# Side-chain replacements in a minibinder for a bacterial Ig-like domain

The target is a bacterial Ig-like domain-containing protein from Planctomycetota.

Target sequence: MEFPNLLDPVDDLPPATVITHVQNLGEGKVLVRGSTCDGGTVRKVLVNGQQALALTDNFAQWQVTLTGVPTGTLKLTAHAEDAAGNVEKRPHTLTVPVRR

Starting binder: SDEIALTLILQIGKDGAKEVEQAGFEKASEELRKLFKKIKKLSTDKAVQRFLKFSREFKKKYLDRKHYEMEISLELDEDGNVKLIITRFYRVD

Co-folded model of the target and the binder:
């Protein structure tokens, strides 16, 4: 049982999101899947600024297809925002190769 | 400059969770062993969820939340699947 805590709502931890799968679909499309954990309601998950689709409740699993991705090195940045407005201060970043 | 207080590590293989480790906080070792027993038979997605939840609860339980930040990094394997998730806890001013 989580206790509702009135001491400081802004002390709630920001959501934690990670990328768990990246797949080059070809034709400039890259599928990104991931997982998000938060103690409250997750409002949205963004990958390179694009909103992800929740696959399961509360964005526990999510995915997004990026388009227009050139070949070479792709930098991916993912983060989540919860309903209280908490956002990770150090969002996740990784680089992946994108081949034809 | 930030100082790493501790690190939690989840290694993921083809069959799901492979190993959990810690650096910098030996009191976490037994809790991590218990976590691994729970997650080693779960799918990768569920194992990742449990590890993230554990990391967030660990911060609440053992660290002053106003003086520490959590950072997550990860590595993918050649097939684009996550093989390593690292949570690091930094003391900040």
């Amino acid at each position: 049982m989580e206790f509702p805590n009135l001491l400081d709502p802004v002390d709630d931890l920001p959501p934690a999101t990670v990328i768990t799968h990246v797949q080059n679909l070809g034709e400039g499309k890259v599928l990104v899947r991931g997982s998000t954990c938060d103690g409250g309601t997750v409002r949205k998950v963004l990958v390179n600024g694009q909103q992800a689709l929740a696959l399961t409740d509360n964005f526990a699993q999510w995915q997004v297809t990026l388009t227009g991705v050139p070949t070479g090195t792709l930098k991916l940045t993912a983060h989540a925002e919860d309903a209280a407005g908490n956002v990770e201060k150090r969002p996740h970043t990784l680089t992946v190769p994108v081949r034809r | 400059s930030d100082e790493i207080a501790l690190t939690l590590i989840l290694q993921i293989g083809k069959d799901g969770a492979k190993e959990v480790e810690q650096a910098g906080f030996e009191k976490a070792s037994e809790e991590l062993r218990k976590l691994f027993k729970k997650i080693k038979k779960l799918s990768t997605d569920k194992a990742v969820q449990r590890f993230l939840k554990f990391s967030r609860e660990f911060k609440k339980k053992y660290l002053d939340r106003k003086h520490y930040e959590m950072e997550i990094s990860l590595e993918l394997d050649e097939d684009g699947n996550v093989k390593l998730i690292i949570t690091r806890f930094y003391r900040v001013d």

All structures and binding effects here are computed predictions, not measurements.

## Tyrosine in place of Asp2 and Leu52

In the starting binder, the initial parent sequence, loop residue Asp2 forms a salt bridge with the target's Arg90. Leu52, on the binder's second helix, rests against target Val18 and Cys37. With tyrosine at both positions, predicted binding is greatly reduced.

Tyr2 finds no lasting partner, while Tyr52 touches target Ala16 and Val18 and hydrogen-bonds to Glu88. The binder shifts, and its Gln49 loses hydrogen bonds to target Ser35 and Ala60. The ring at 52 may be too bulky, though either replacement could be responsible. Neither is kept.

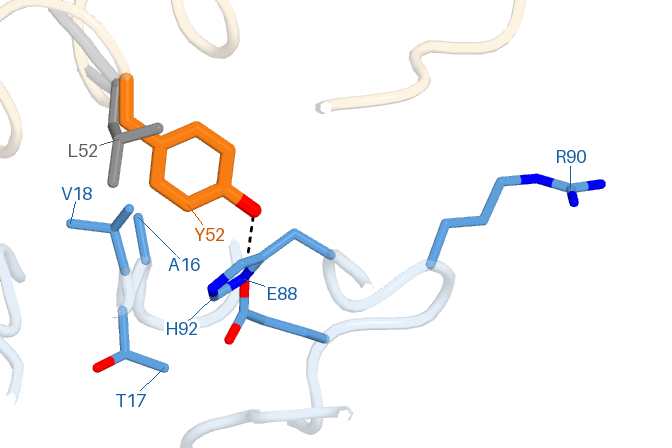
Tyrosine (orange) in place of Leu52 (gray, old binder overlaid on the new pose), with target Ala16, Val18, Glu88 and their neighbors in blue. Here and below, any dashes link polar atoms that lie close in one sampled model; only those that persist from model to model count as bonds in the text.

## Leucine in place of Lys59

Lys59, farther along the same helix, leans on the target's Leu13. Leucine here leaves predicted binding essentially unchanged.

The new side chain only grazes Leu13. Pairing leucines sounds attractive, but the branched chain probably lacks lysine's reach. The parent sequence stays.

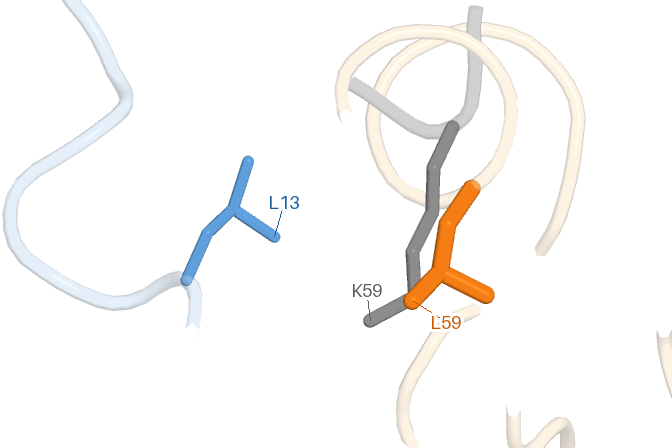
Leucine in place of Lys59, with target Leu13.

## Glutamine in place of Met70

On the binder's third strand, Met70 just brushes target Ala16. Predicted binding is about the same with glutamine.

Gln70 makes only glancing contact with target Ala16 and Arg90. Neither side chain engages much, which may be why polarity matters little here. Methionine stays.

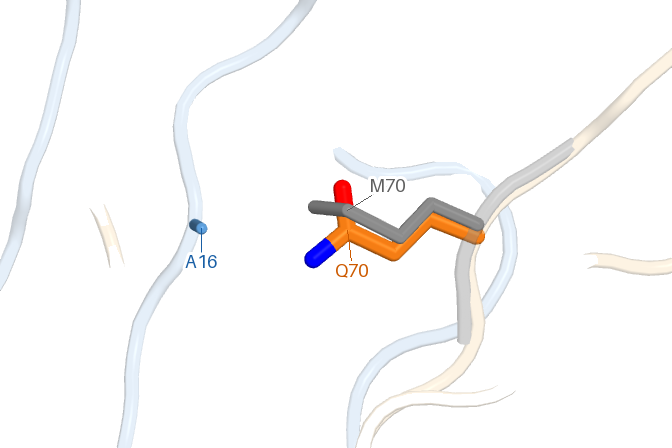
Glutamine in place of Met70, with target Ala16.

## Lysine in place of Glu69

The binder's neighboring Glu69 forms salt bridges with target Lys89 and Arg90. When lysine reverses its charge, predicted binding is effectively unchanged.

Lys69 has no persistent target contact, so those bridges appear dispensable, perhaps because water competes well for exposed charges. The replacement is not adopted.

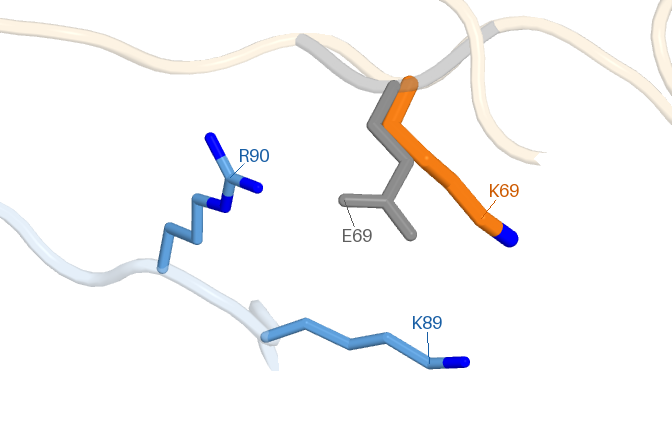
Lysine in place of Glu69, with target Lys89 and Arg90.

## Aspartate in place of Glu57

Glu57 sits on the binder's second helix without a regular target partner. Shortening it to aspartate leaves predicted binding much as it was.

Asp57 likewise stays out of the interface and carries the same charge, so the target probably sees little difference. Glutamate remains.

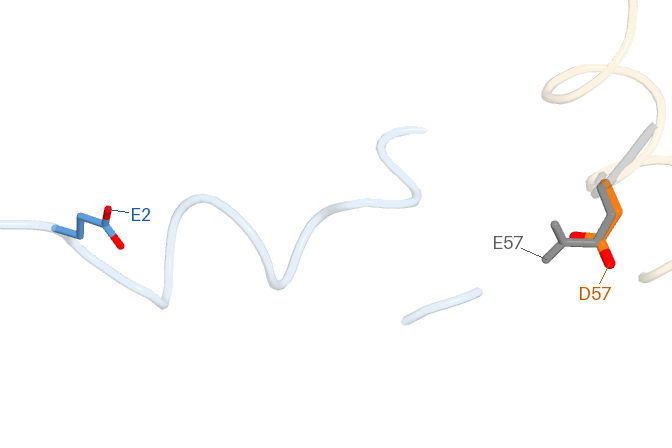
Aspartate in place of Glu57, with target Glu2.

## Histidine in place of Gln49, phenylalanine in place of Met70

From the second helix, binder Gln49 hydrogen-bonds to target Ser35 and the backbone of Thr36 and Ala60, also resting against Ala60. Binder Met70 skims target Ala16. With histidine and phenylalanine respectively, predicted binding is roughly unchanged.

His49 retains the bonds to Ser35 and Thr36 and lies against target Cys37 and Ala60, while Phe70 settles onto Ala16. Histidine seems to cover much of glutamine's role, although the replacements could be offsetting each other. Neither is carried forward.

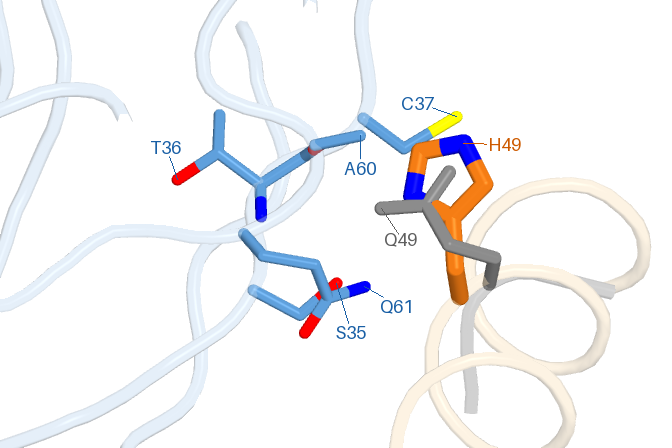
Histidine in place of Gln49, with target Ser35, Thr36, Cys37, Ala60 and Gln61.

## Leucine in place of Asp45

Asp45, early in the binder's second helix, contacts target Gln61. The design with leucine shows no appreciable change in predicted binding.

Leu45 reaches target Thr20 as well as Gln61. Both are polar and may offer little reward for a hydrophobic neighbor. The parent sequence stands.

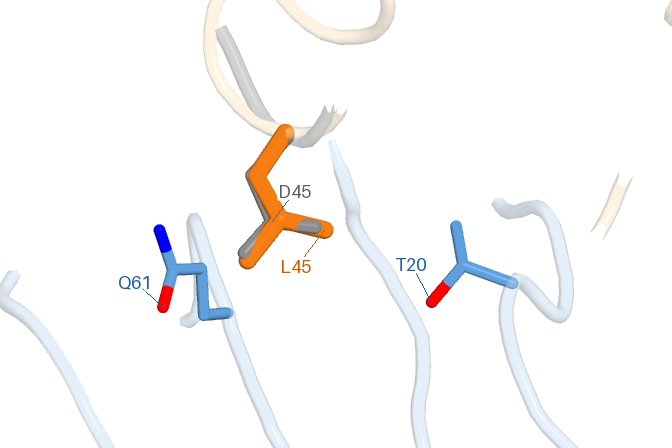
Leucine in place of Asp45, with target Thr20 and Gln61.

## Aspartate in place of Val48

One helical turn along, binder Val48 sits against target Thr20. Predicted binding is sharply reduced when it becomes aspartate.

The binder can no longer be placed reliably on the target, so there are no new contacts to interpret. Plausibly, docking would strip water from the carboxylate without supplying a countercharge. Valine is retained.

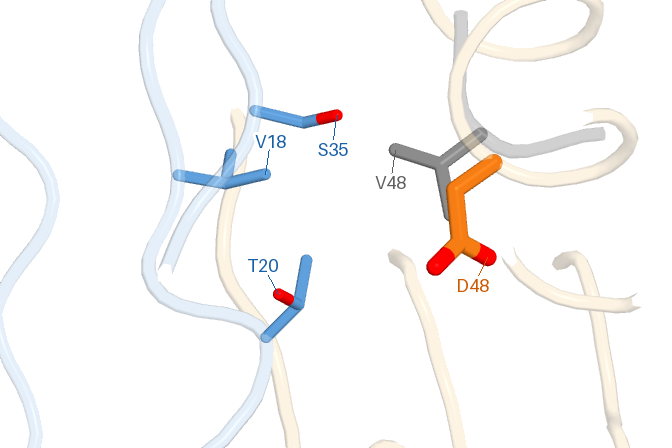
Aspartate in place of Val48, with target Val18, Thr20 and Ser35.

## Leucine in place of Val82

Val82, in a binder loop, touches target Thr20 and shares a backbone-to-backbone hydrogen bond with it. With the larger leucine, predicted binding is practically unchanged.

Leu82 preserves both interactions. A main-chain bond needs no particular side chain, which likely helps explain the tolerance. The parent sequence keeps valine.

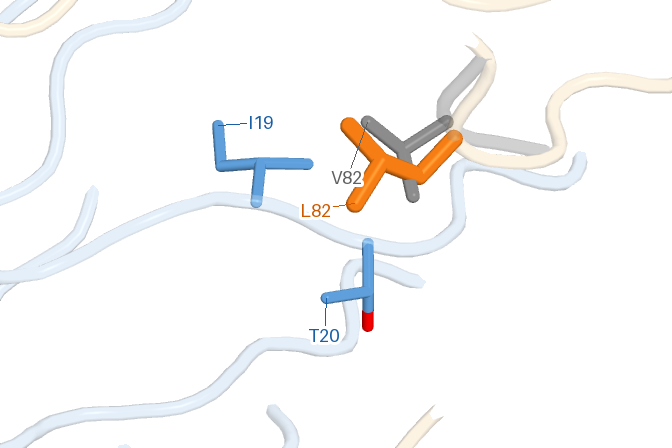
Leucine in place of Val82, with target Ile19 and Thr20.

## Glutamine in place of Asp45

This design puts a neutral amide where binder Asp45 meets target Gln61. Predicted binding stays about level.

Gln45 holds that contact, and binder Lys53 now meets target Cys37. Since aspartate, leucine and glutamine fare alike, position 45 seems undemanding. Aspartate stays.

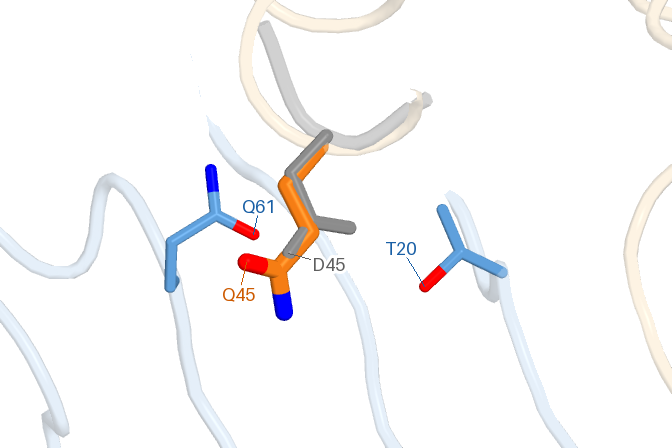
Glutamine in place of Asp45, with target Thr20 and Gln61.

## Methionine in place of Asp79

Binder loop residue Asp79 has only faint contact with target His21 and Val22. Methionine leaves predicted binding nearly unchanged.

Met79 is just as peripheral, so its hydrophobic surface probably goes unused. It is not kept.

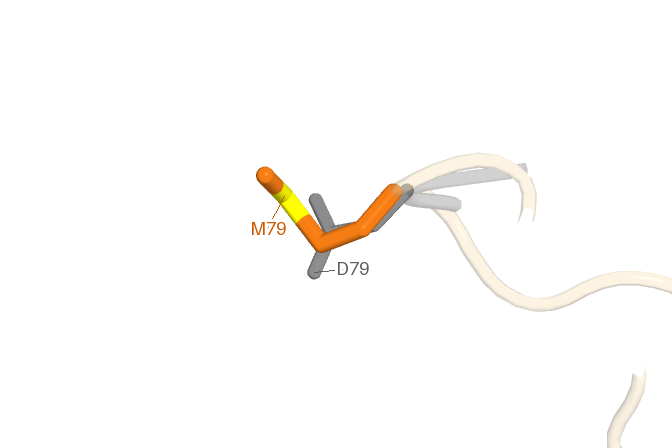
Methionine in place of Asp79, with no target residue near enough to show.

## Tyrosine in place of Arg56

Arg56, on the binder's second helix, lies across target Leu13, Cys37 and Asp38, forming a salt bridge with Asp38 and a hydrogen bond to the backbone of Pro14. With tyrosine there, predicted binding is reduced.

Tyr56 touches target Leu13, Pro15, Cys37 and Asp38, and hydrogen-bonds to Asp38 and the backbone of Gly39. However, the salt bridge and Pro14 bond are gone, and binder Leu52 loses target Val18. A well-connected neutral ring apparently cannot replace a flexible positive charge here, so arginine remains.

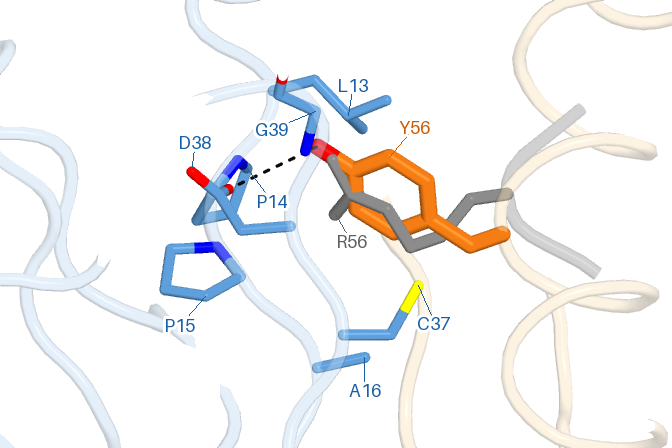
Tyrosine in place of Arg56, with target Leu13 to Ala16 and Cys37 to Gly39.

## Valine in place of Lys53, alanine in place of Lys66

The binder's helical Lys53 grazes target Cys37, and its loop residue Lys66 grazes target Asp11. After replacement with valine and alanine respectively, predicted binding is essentially unchanged.

Val53 sits more firmly on Cys37, while Ala66 has no sustained contact. Both lysines look marginal, though a gain could be masking a loss. The parent sequence carries on.

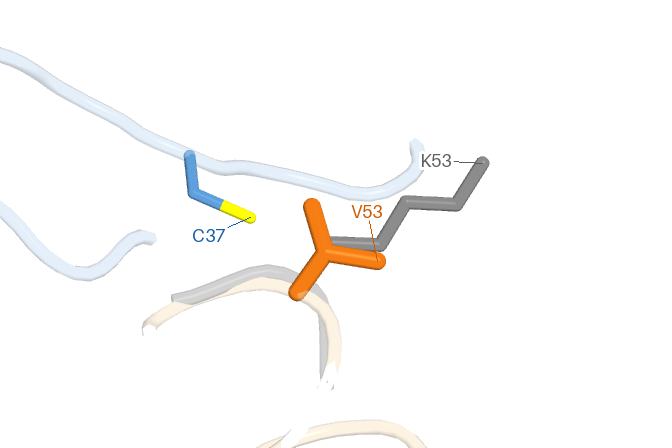
Valine in place of Lys53, with target Cys37.

## Valine in place of Ser73

Ser73 lies on the binder's third strand and makes no consistent target contact. With valine, predicted binding is improved, and this design becomes the parent sequence.

Val73 does not engage the target either, so direct contact cannot explain the gain. Elsewhere, target Arg90 gains a hydrogen bond from binder Tyr90 and loses its salt bridge to binder Glu69. Valine favors strands and may steady the flanking Ile72 and Leu74, which do meet the target.

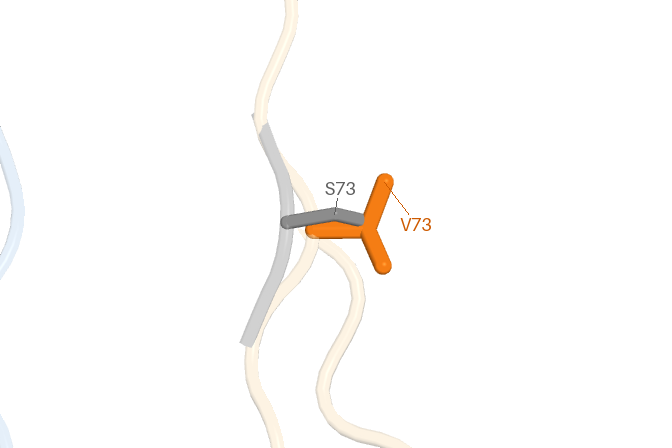
Valine in place of Ser73, with no target residue close enough to draw.

## Phenylalanine in place of Ile85, leucine in place of Tyr90

On the binder's fourth strand, Ile85 lightly touches target Val18, while Tyr90 rests on target Arg90 and hydrogen-bonds to it. Phenylalanine and leucine together reduce predicted binding relative to the new parent sequence.

Phe85 presses on Val18, and Leu90 touches Arg90 without the hydrogen bond. Binder Asp45 and Val48 lose their contacts, and Gln49 its bond to target Ala60. The larger ring may nudge the helix away, or the missing hydroxyl may matter; this design cannot separate them. Both replacements are dropped.

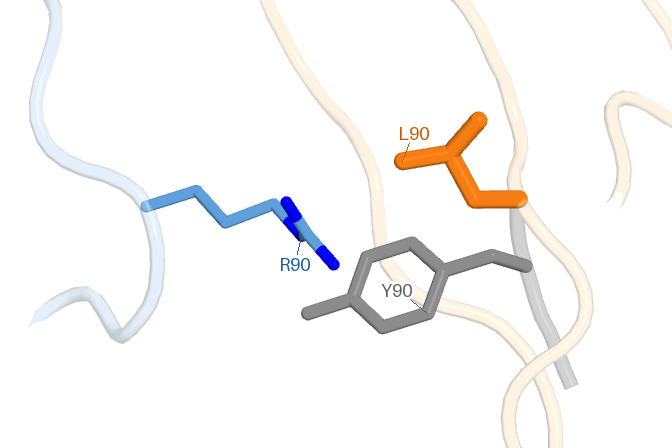
Leucine in place of binder Tyr90, with target Arg90.

## Isoleucine in place of Leu52, aspartate in place of Tyr90

Binder Leu52 covers target Val18 and Cys37, and binder Tyr90 hydrogen-bonds to target Arg90. With isoleucine and aspartate respectively, predicted binding is strongly reduced.

Ile52 keeps the same partners and Asp90 gains a salt bridge to Arg90, so local contacts explain little. Along the helix, though, Gln49 loses its bond to target Ala60, Arg56 fits less closely against target Asp38, and Lys59 leaves target Leu13. Isoleucine's branching near the backbone might disturb the helix, or aspartate might weaken the strand. Neither is kept.

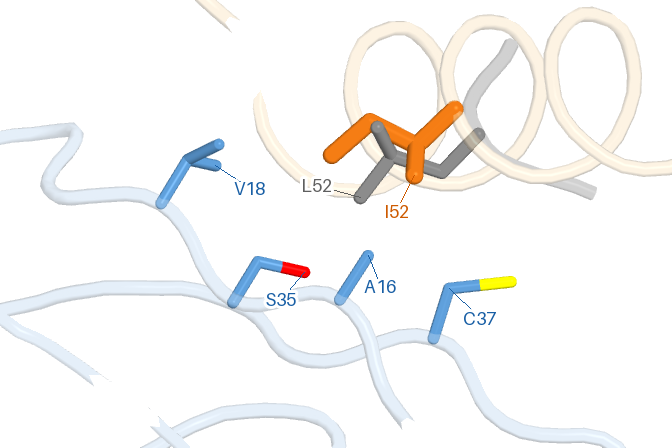
Isoleucine in place of Leu52, with target Ala16, Val18, Ser35 and Cys37.

## Serine in place of Leu74, tyrosine in place of Phe89

Leu74, on the binder's third strand, nestles among target Val18, Ile19, His92 and Leu94. Phe89, on its fourth, has no stable target contact. Predicted binding is improved with serine and tyrosine respectively, and both are carried forward.

Ser74 hydrogen-bonds to His92 and the backbone of Ile19, while Tyr89 stays off the interface. Binder Leu52 also spreads onto target Ala16, Ser35 and Thr36. A small hydroxyl may satisfy polar groups on the target's strands and allow a closer fit, but neither replacement is tested alone, so the credit belongs to the pair.

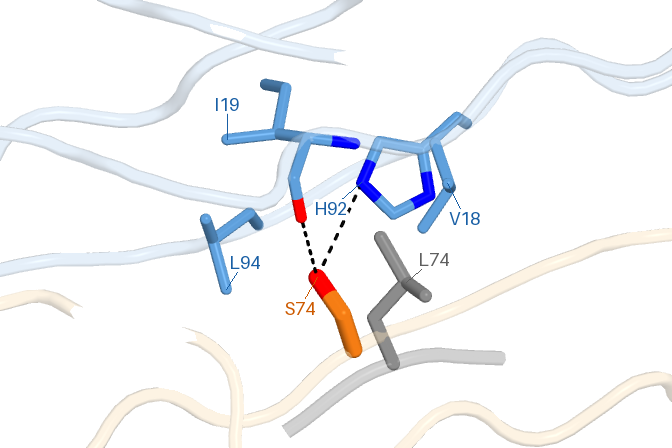
Serine in place of Leu74, with target Val18, Ile19, His92 and Leu94.

## Val73, Ser74 and Tyr89 together

The best design overall has valine in place of Ser73, serine in place of Leu74 and tyrosine in place of Phe89. Its predicted binding is improved over the start, and its interface is modelled with confidence.

Final binder: SDEIALTLILQIGKDGAKEVEQAGFEKASEELRKLFKKIKKLSTDKAVQRFLKFSREFKKKYLDRKHYEMEIVSELDEDGNVKLIITRYYRVD

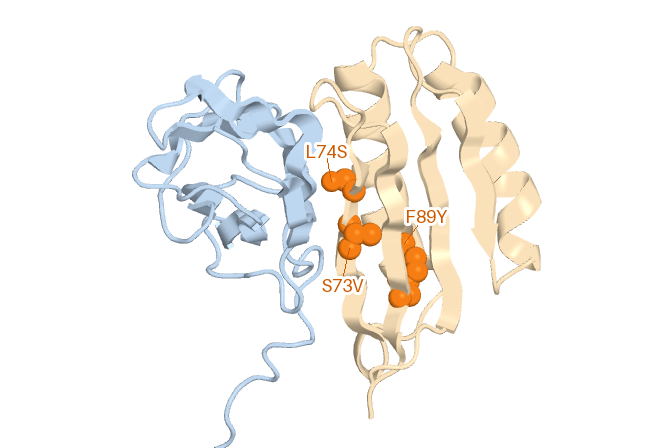
The whole final complex, with the target pale blue, the binder pale orange, and its Val73, Ser74 and Tyr89 side chains as orange spheres.

## What this target wants from a binder

On the binder's second helix, the predictions favor a small nonpolar residue at 48 against target Thr20, a hydrogen-bonding side chain at 49 for target Ser35 and Thr36, and arginine at 56 for target Asp38. Leucine looks safest at 52, over target Val18 and Cys37, although its alternatives appear only in paired replacements.

Alongside the helix, the modelled interface uses hydrophobic Ile72 and Leu76 to cover target Ala16, Val18, Val22 and Leu94, while the backbones of binder Gly80 and Val82 pair with the target's Thr20 to Val22 stretch. Strand-friendly valine is favored at 73, as is serine at 74 together with tyrosine at 89.

The predictions argue against aspartate at 48 and tyrosine at 56 and, less certainly, against added bulk at 52 or 85 or giving up binder Tyr90. They show little reward for extra hydrophobicity at 45, 59 or 79, and little reliance on the salt bridges of binder Glu69 and Glu71.